Mutating a minibinder against levansucrase

The starting design is a 71-residue minibinder that lays its fourth strand and its helix against bacterial levansucrase. All structures and outcomes here are computed predictions, not measurements, and real binding may differ.

Target sequence: MYLEKAKQYFQSAGILHSEEQFIDYPAVIAYEKEFRWSWMATQLNTFIVVSDFGDKEVGVQEIEYHLKNAFEYTKTHYKGWPRGLQSGIGVISIITSSNITPEAKAYCHGLKSGKKWAGFTVPVVVDTTTNEVFKFKSNPMWGRIYYPHFTKLIQNTVG

Starting binder: GYIKIEENLEEKYLKLYYYLDDGSLFADIEVDEDGFAEPDFNDSVPYSEKLAEKVGKIFLKKTEEFYKKLN

Co-folded model of the target and the binder:
């Protein structure tokens, strides 16, 4: 359901990268490149990994594991500007499940900074029983220039 | 405004800071050992797209100069 919705958007936007098993679950992956002068002349390379966990319980550990693997995937598949120029990476991790713990929902809602490791990572969970999307509610003022862009990508993917 | 440069050629580390004339930090950019750039703006200073573009061009030039030293 959400995998097909995400795939349709990624295809129509020209950002579909792959469909594959990602850490043992079916996934649809997008790769989007955007340059903006308002981003201090940086190119942002964003991977969106949407994984269908079915009925599997999703807690904070599952989210952090998915984020870590999605970040490593992004580094391996990066095809942006040569390293050493002003280019960065963003990773949007989206897990859909019918069994998401309250702690996992709070983890996504309460995220104050998407900076982890050497890039910007954004955890998202979608409760398939209610169709609710859980992500950070508002950007930190001035703390992260990419968050409005990430909000738009998430909304188009699963919202 | 003025730039502060923190670099370490051995660790392949670069961080650039842009300060306004009043001494407040406007923005910084960190380039990690993998070569990825992480720009950031100071929450306490009003954002300006025009200034962000100017600063970005300055930072790009410094980042390129740094990587020439590595090679």
């Amino acid at each position: 359901m959400y995998l097909e919705k995400a795939k349709q958007y990624f295809q129509s936007a020209g950002i579909l990268h792959s469909e594959e098993q990602f850490i043992d679950y079916p996934a649809v992956i997008a790769y989007e490149k955007e340059f903006r002068w308002s981003w201090m002349a940086t190119q942002l390379n964003t991977f969106i990994v949407v994984s269908d966990f079915g009925d599997k319980e999703v807690g904070v550990q599952e989210i952090e594991y998915h984020l870590k693997n999605a970040f490593e995937y992004t580094k391996t598949h990066y095809k942006g500007w040569p390293r050493g120029l002003q280019s960065g990476i963003g990773v949007i991790s989206i897990i859909t499940s019918s069994n998401i713990t309250p702690e996992a929902k709070a983890y996504c809602h309460g995220l104050k900074s998407g900076k982890k490791w050497a890039g910007f990572t954004v955890p998202v969970v979608v409760d398939t029983t209610t169709n609710e999307v859980f992500k950070f509610k508002s950007n930190p003022m001035w703390g992260r220039i990419y968050y409005p862009h990430f909000t738009k990508l998430i909304q188009n993917t699963v919202g | 405004g003025y730039i502060k440069i923190e670099e370490n050629l051995e660790e392949k580390y670069l961080k650039l800071y842009y300060y306004l004339d009043d001494g407040s930090l406007f923005a910084d950019i960190e380039v990690d050992e993998d070569g990825f750039a992480e720009p950031d703006f100071n929450d306490s200073v009003p954002y300006s797209e025009k200034l962000a573009e100017k600063v970005g061009k300055i930072f790009l030039k410094k980042t390129e100069e740094f990587y020439k030293k590595l090679n």

On the binder's fourth strand, Ala37 makes a backbone hydrogen bond with target Ser87, Phe36 rests on target Tyr78 and Ile89, and Pro39 meets target Ile145. Binder Ala27, Phe41 and Phe59 gather around target Met40, while the helix runs past target Trp37, Ser38 and Gln86. Each trial mutates the best design so far, the incumbent.

Trial 1 is Phe41Ile + Glu64Lys. Phe41, on the fourth strand, touches target Met40 and Ile145, while Glu64, on the helix, has no lasting contact. Under this pair, predicted binding is better, and the variant becomes the incumbent. Ile41 keeps both hydrophobic partners, and Lys64 grazes target Gly84 and Leu85. An aromatic ring seems unnecessary at 41, though the contacts do not explain the gain.

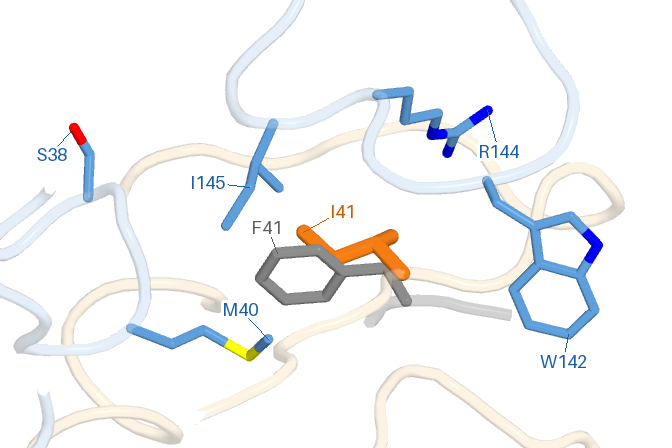
Phe41Ile, with the old side chain in gray, the new one in orange, and target residues including Met40 and Ile145 in blue. These views use one predicted model apiece and draw its polar contacts as dashes; the text counts only contacts that most of the models share.

Trial 2 is Gly35Tyr + Gly56His. Gly35 pairs its backbone with target Ser87, and Gly56, on the helix, lies close to target Met40, Ala41 and Gln86. When these mutations are applied, binding is expected to weaken sharply. The binder can no longer be placed reliably. Glycine allows a very close approach, so either site may lack room for a ring.

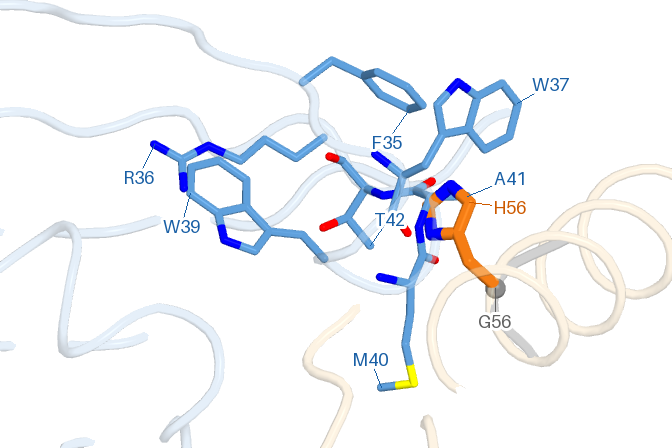
Gly56His, overlaid on the earlier design's pose near target Trp37, Met40 and Ala41.

Trial 3 is Ala37Ser + Asp40Ser, both on the fourth strand. Ala37 touches target Gln86 and bonds to Ser87, while Asp40 leans on target Trp142. If these changes are made, the binder is predicted to bind far worse. No dependable pose emerges, so the cause is unclear. A hydroxyl may fit poorly beside the paired backbones, or the acid may be missed.

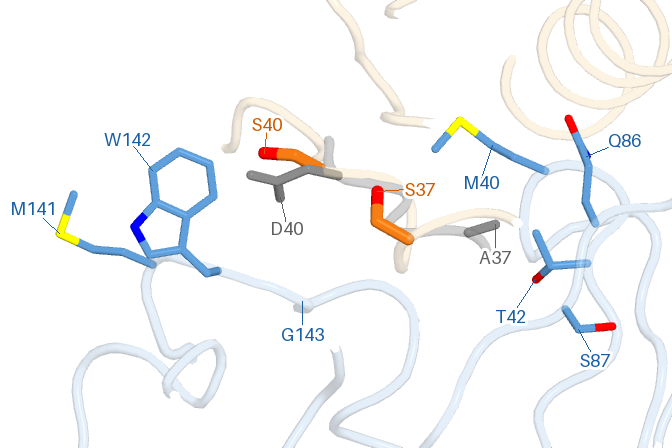
Ala37Ser + Asp40Ser, overlaid on the earlier design's pose near target Gln86, Ser87 and Trp142.

Trial 4, Ala37Glu + Glu38Tyr, changes the same alanine and its neighbor, which forms a salt bridge with target Lys115. In the prediction, this variant looks like a worse binder than the incumbent. Glu37 meets target Lys115 in place of Gln86 and Ser87, and Tyr38 reaches a largely hydrophobic target patch including Leu44, Ile89 and Phe120. Binder Pro39 loses target Ile145 and Tyr146. The strand appears to shift, which may cost more than the tyrosine gains.

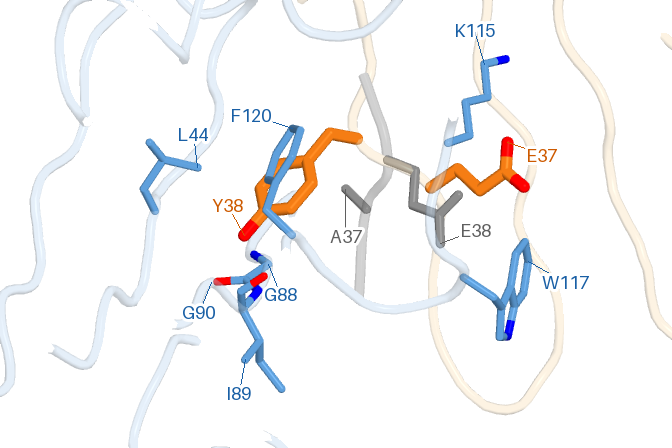
Ala37Glu + Glu38Tyr among target Leu44, Ile89, Lys115 and Phe120.

Trial 5 is Ile29Leu + Lys57Arg. Ile29, on the third strand, touches target Gln86, and Lys57, on the helix, lies against target Trp37. Here's the takeaway: predicted binding improves greatly, and both mutations are carried forward. Leu29 now meets target Met40, and Arg57 stays on Trp37. Binder Pro39 gains target Trp39, Ala52 gains target Ser38, and Asp40 takes over the Lys115 salt bridge from Glu38. Leucine's shape may suit the methionine, and arginine's flat tip may suit the tryptophan ring, but their contributions cannot be separated.

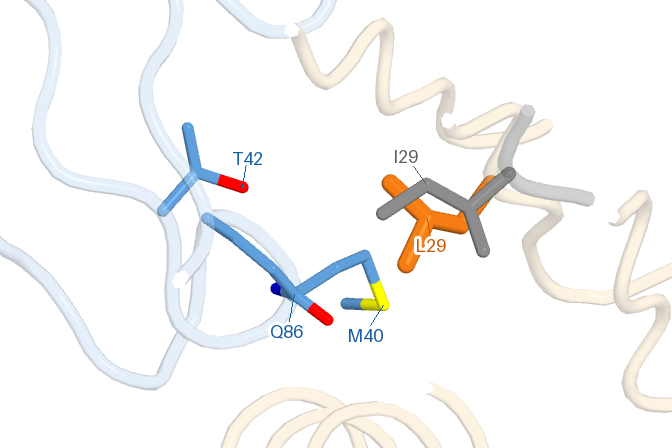
Ile29Leu beside target Met40, Thr42 and Gln86.

Trial 6 is Asp40Phe + Asp43Phe. Besides its salt bridge, Asp40 touches target Trp142 and bonds to the backbone of target Gly143. Asp43, in a loop, skims target Pro140, Met141 and Trp142. Under these mutations, computed binding is worse. Phe43 settles on Trp142, but Phe40 only brushes Lys115 and Gly143. Added hydrophobic surface probably cannot repay the lost polar bonds.

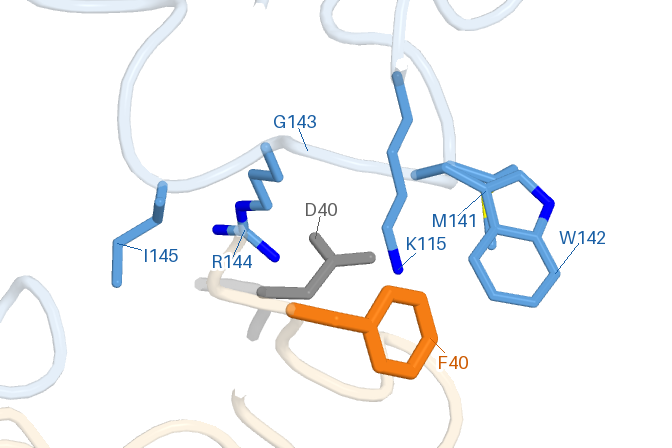
Asp40Phe near target Lys115, Trp142 and Gly143.

Trial 7 is Ile41Tyr + Arg57Lys. Ile41 rests on target Ile145, and Arg57 on target Trp37. When the pair is applied, modelled binding weakens greatly. Tyr41 touches target Met40 and Ile145 and bonds to the backbone of target Ser38, while Lys57 keeps Trp37. However, binder Pro39 loses target Trp39, and Val55 loses target Met40. The larger ring may disturb its neighbors, though the return to lysine could also matter.

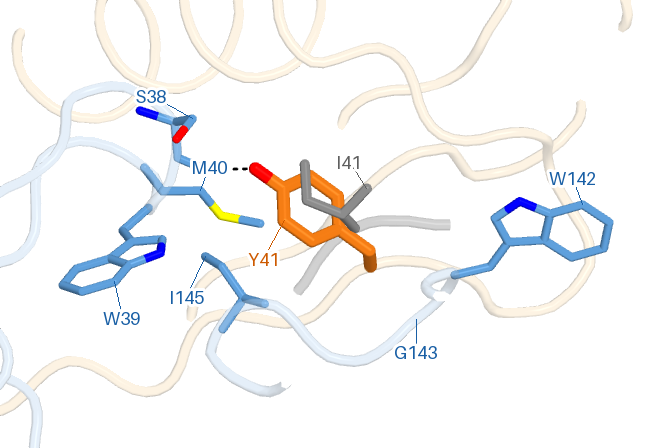
Ile41Tyr beside target Ser38, Met40 and Ile145.

Trial 8 is Glu33Asp + Ala52Glu. Glu33, in a loop, bonds through its backbone to target Arg83, and Ala52, on the helix, sits against target Ser38. If both are changed, the binder is expected to bind far worse. Each contact fades to a graze, and binder Gly35 loses its bond to target Ser87. A long, charged side chain at 52 may push the helix out of place.

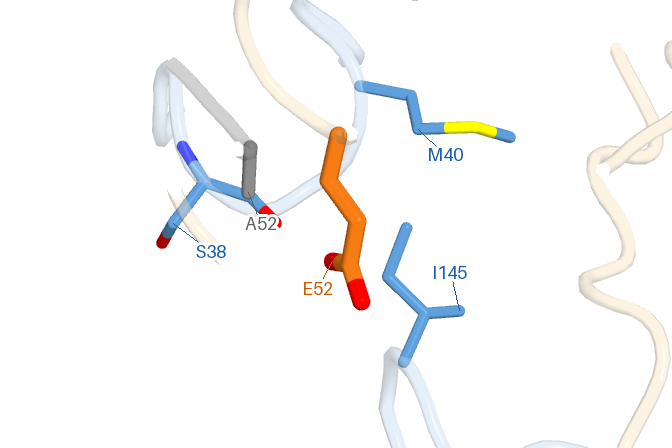
Ala52Glu near target Ser38, Met40 and Ile145.

Trial 9 is Glu38Leu + Ile41Gly, at strand positions that touch target Lys115 and Ile145 respectively. As modelled, the variant looks like a much worse binder than the incumbent. Leu38 enters the target patch around Leu44 and Phe120, Gly41 makes only faint contacts, and the binder's Gly35 bond is lost. As in trial 4, filling this patch may pull the strand away, while glycine removes a hydrophobic support.

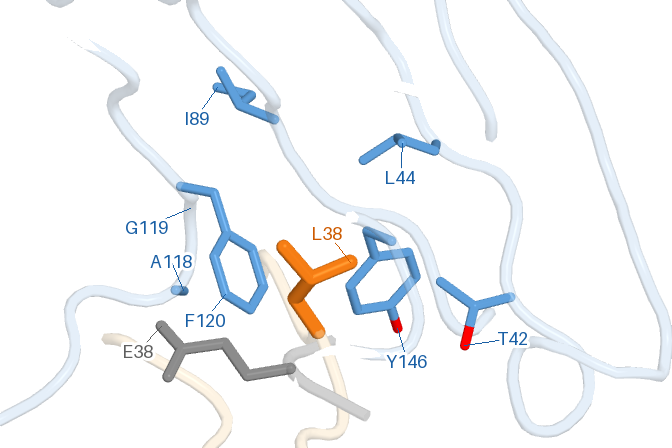
Glu38Leu among target Leu44, Ala118, Phe120 and Tyr146.

Trial 10 is Asp40Glu + Arg57Ala. Asp40 engages target Lys115, Trp142 and Gly143, and Arg57 covers target Trp37. The takeaway is that predicted binding deteriorates badly. Glu40 merely skims Trp142, and Ala57 leaves Trp37 for a slight touch on target Ala41. The salt bridge disappears although the charge is kept, suggesting that length matters at 40, but losing the arginine may be just as costly.

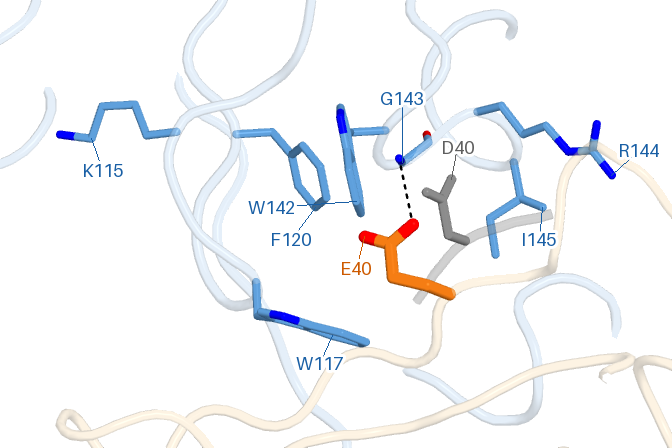
Asp40Glu near target Lys115, Trp142 and Gly143.

Trial 11 is Glu38Asn + Ala52Pro, replacing residues that lie against target Lys115 and Ser38 respectively. Under this pair, expected binding is far worse. Asn38 just reaches target Ala118, Pro52 holds no consistent contact, and binder Asp40 loses its salt bridge. Proline lacks a backbone hydrogen bond donor and may distort the helix, which would fit binder Glu53 also leaving Ser38.

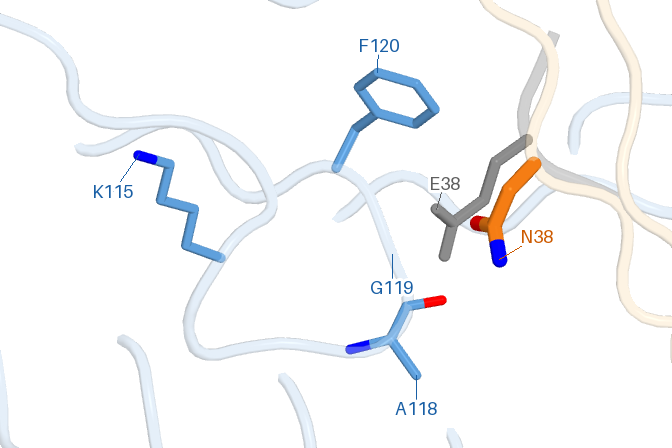
Glu38Asn beside target Lys115, Ala118 and Phe120.

Trial 12 is Pro39Val + Asp40His. Pro39 nestles among target Trp39, Met40, Ile145 and Tyr146, and Asp40 pairs with target Lys115. If these mutations are made, the binder is predicted to bind much worse. Val39 keeps only Met40, and His40 only target Trp142. Proline's compact ring probably fits this hollow better, and histidine cannot supply the negative charge that lysine attracts.

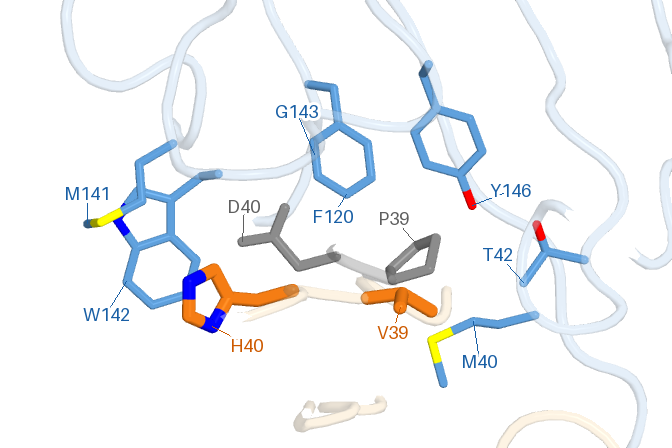
Pro39Val + Asp40His among target Met40, Trp142 and Tyr146.

Trial 13 is Leu25His + Gly56Arg. Leu25, in a loop, touches target Trp142, while Gly56 lightly meets target Trp37, Met40 and Ala41. This variant looks far worse than the incumbent in predicted binding. It has no trustworthy pose. Together with trial 2, that suggests the helix passes too close to the target for a large residue at 56, although neither trial isolates it.

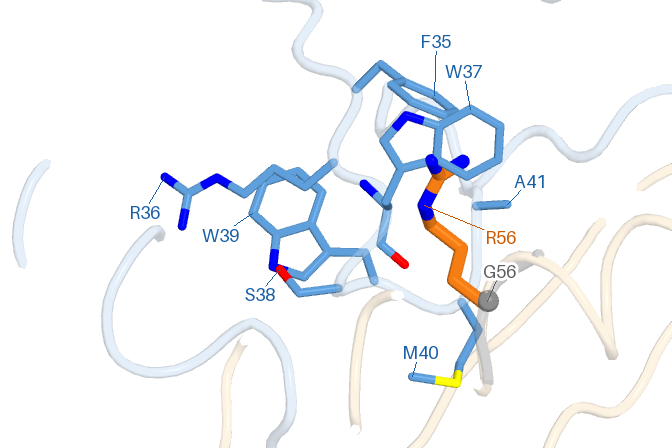
Gly56Arg, overlaid on the earlier design's pose near target Trp37, Met40 and Ala41.

Trial 14 is Asp43Ala + Leu60Phe. Asp43 grazes the target loop around Met141, and Leu60, on the helix, touches target Trp37, Ala41 and Gln86. The takeaway here is that computed binding improves, making this the incumbent. Ala43 rests on Met141, and Phe60 lies against Trp37 and Ala41. Binder Pro39 adds target Thr42, and Glu49 gains a hydrogen bond to target Ser38. An aromatic ring beside tryptophan may help, as may a small nonpolar group beside methionine.

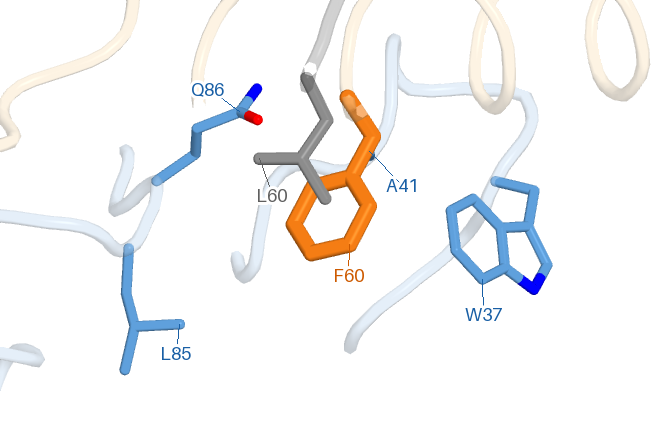
Leu60Phe beside target Trp37, Ala41 and Gln86.

Trial 15 is Ala52Trp + Tyr67Asn, toward opposite ends of the helix, where the old residues touch target Ser38 and Gly84 respectively. Under these mutations, modelled binding is far worse. Trp52 reaches target Ser38 and Met40, and Asn67 keeps Gly84 while bonding to target Arg83. Yet binder Leu29 leaves Met40, and binder Gly35 and Glu49 lose their hydrogen bonds to the target. The local gains seem to come at the expense of the overall fit.

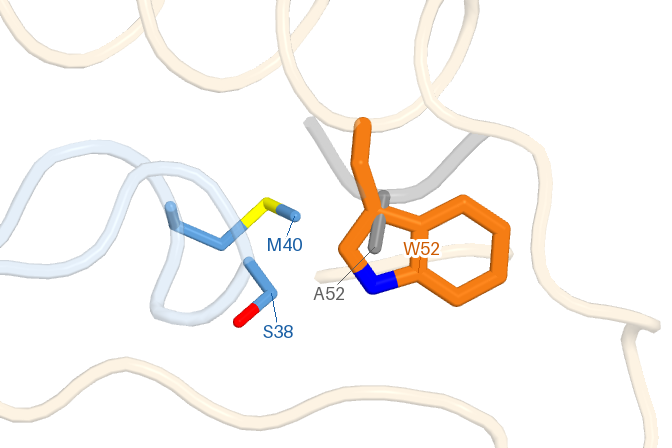
Ala52Trp beside target Ser38 and Met40.

Trial 16 is Asp34Pro + Ala52Val. Asp34, in a loop, brushes target Arg83, and Ala52 rests on target Ser38. When these are applied, binding is expected to weaken greatly. Both new residues keep those contacts, but binder Leu29, Gly35 and Ala37 lose their links to target Met40, Ser87 and Gln86 respectively. Even valine may be too bulky at 52, or proline may bend the loop leading into the strand.

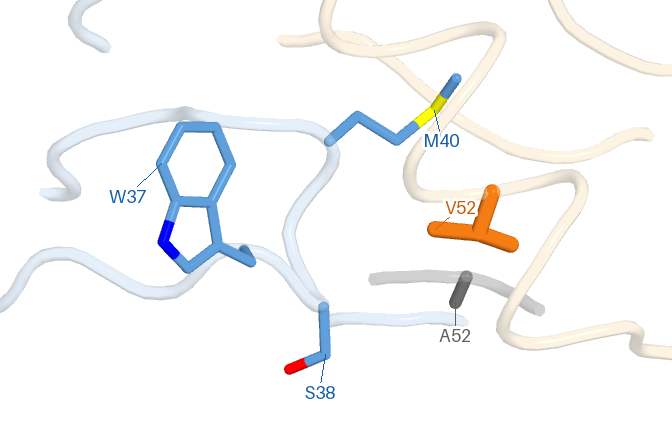
Ala52Val near target Trp37, Ser38 and Met40.

The best design overall comes from trial 14 and carries Ile29Leu + Phe41Ile + Asp43Ala + Lys57Arg + Leu60Phe + Glu64Lys. It is predicted to bind far better than the start, with a confidently modelled interface.

Final binder: GYIKIEENLEEKYLKLYYYLDDGSLFADLEVDEDGFAEPDINASVPYSEKLAEKVGRIFFKKTKEFYKKLN

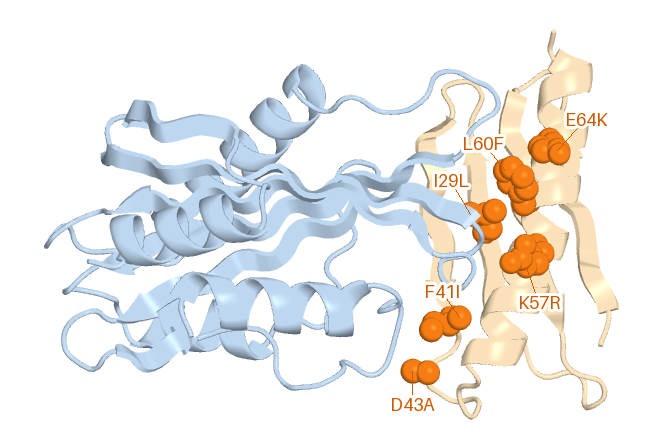
The final complex, with the target in pale blue, the binder in pale orange, and side chains that differ from the start as orange spheres.

Against this target, the predictions favor a binder strand held closely against target Ser87 by the backbones of Gly35 and Ala37. Along that strand, they favor Phe36 against target Tyr78 and Ile89, proline at 39 in the hydrophobic hollow, a short acid at 40 for target Lys115, and isoleucine at 41 for target Ile145. Target Met40 is best surrounded by nonpolar binder residues at 27, 29, 55 and 59. The preferred helix offers Arg57 and Phe60 to target Trp37 and stays small at Ala52 and Gly56.

Because the mutations come in pairs, each preference is an inference. Still, the predictions argue against enlarging binder positions 35, 37, 52 or 56, replacing Pro39 or Asp40, or chasing the patch around target Phe120 with a hydrophobic residue at 38. They favor modest changes that preserve the backbone pairing over new contacts that displace it.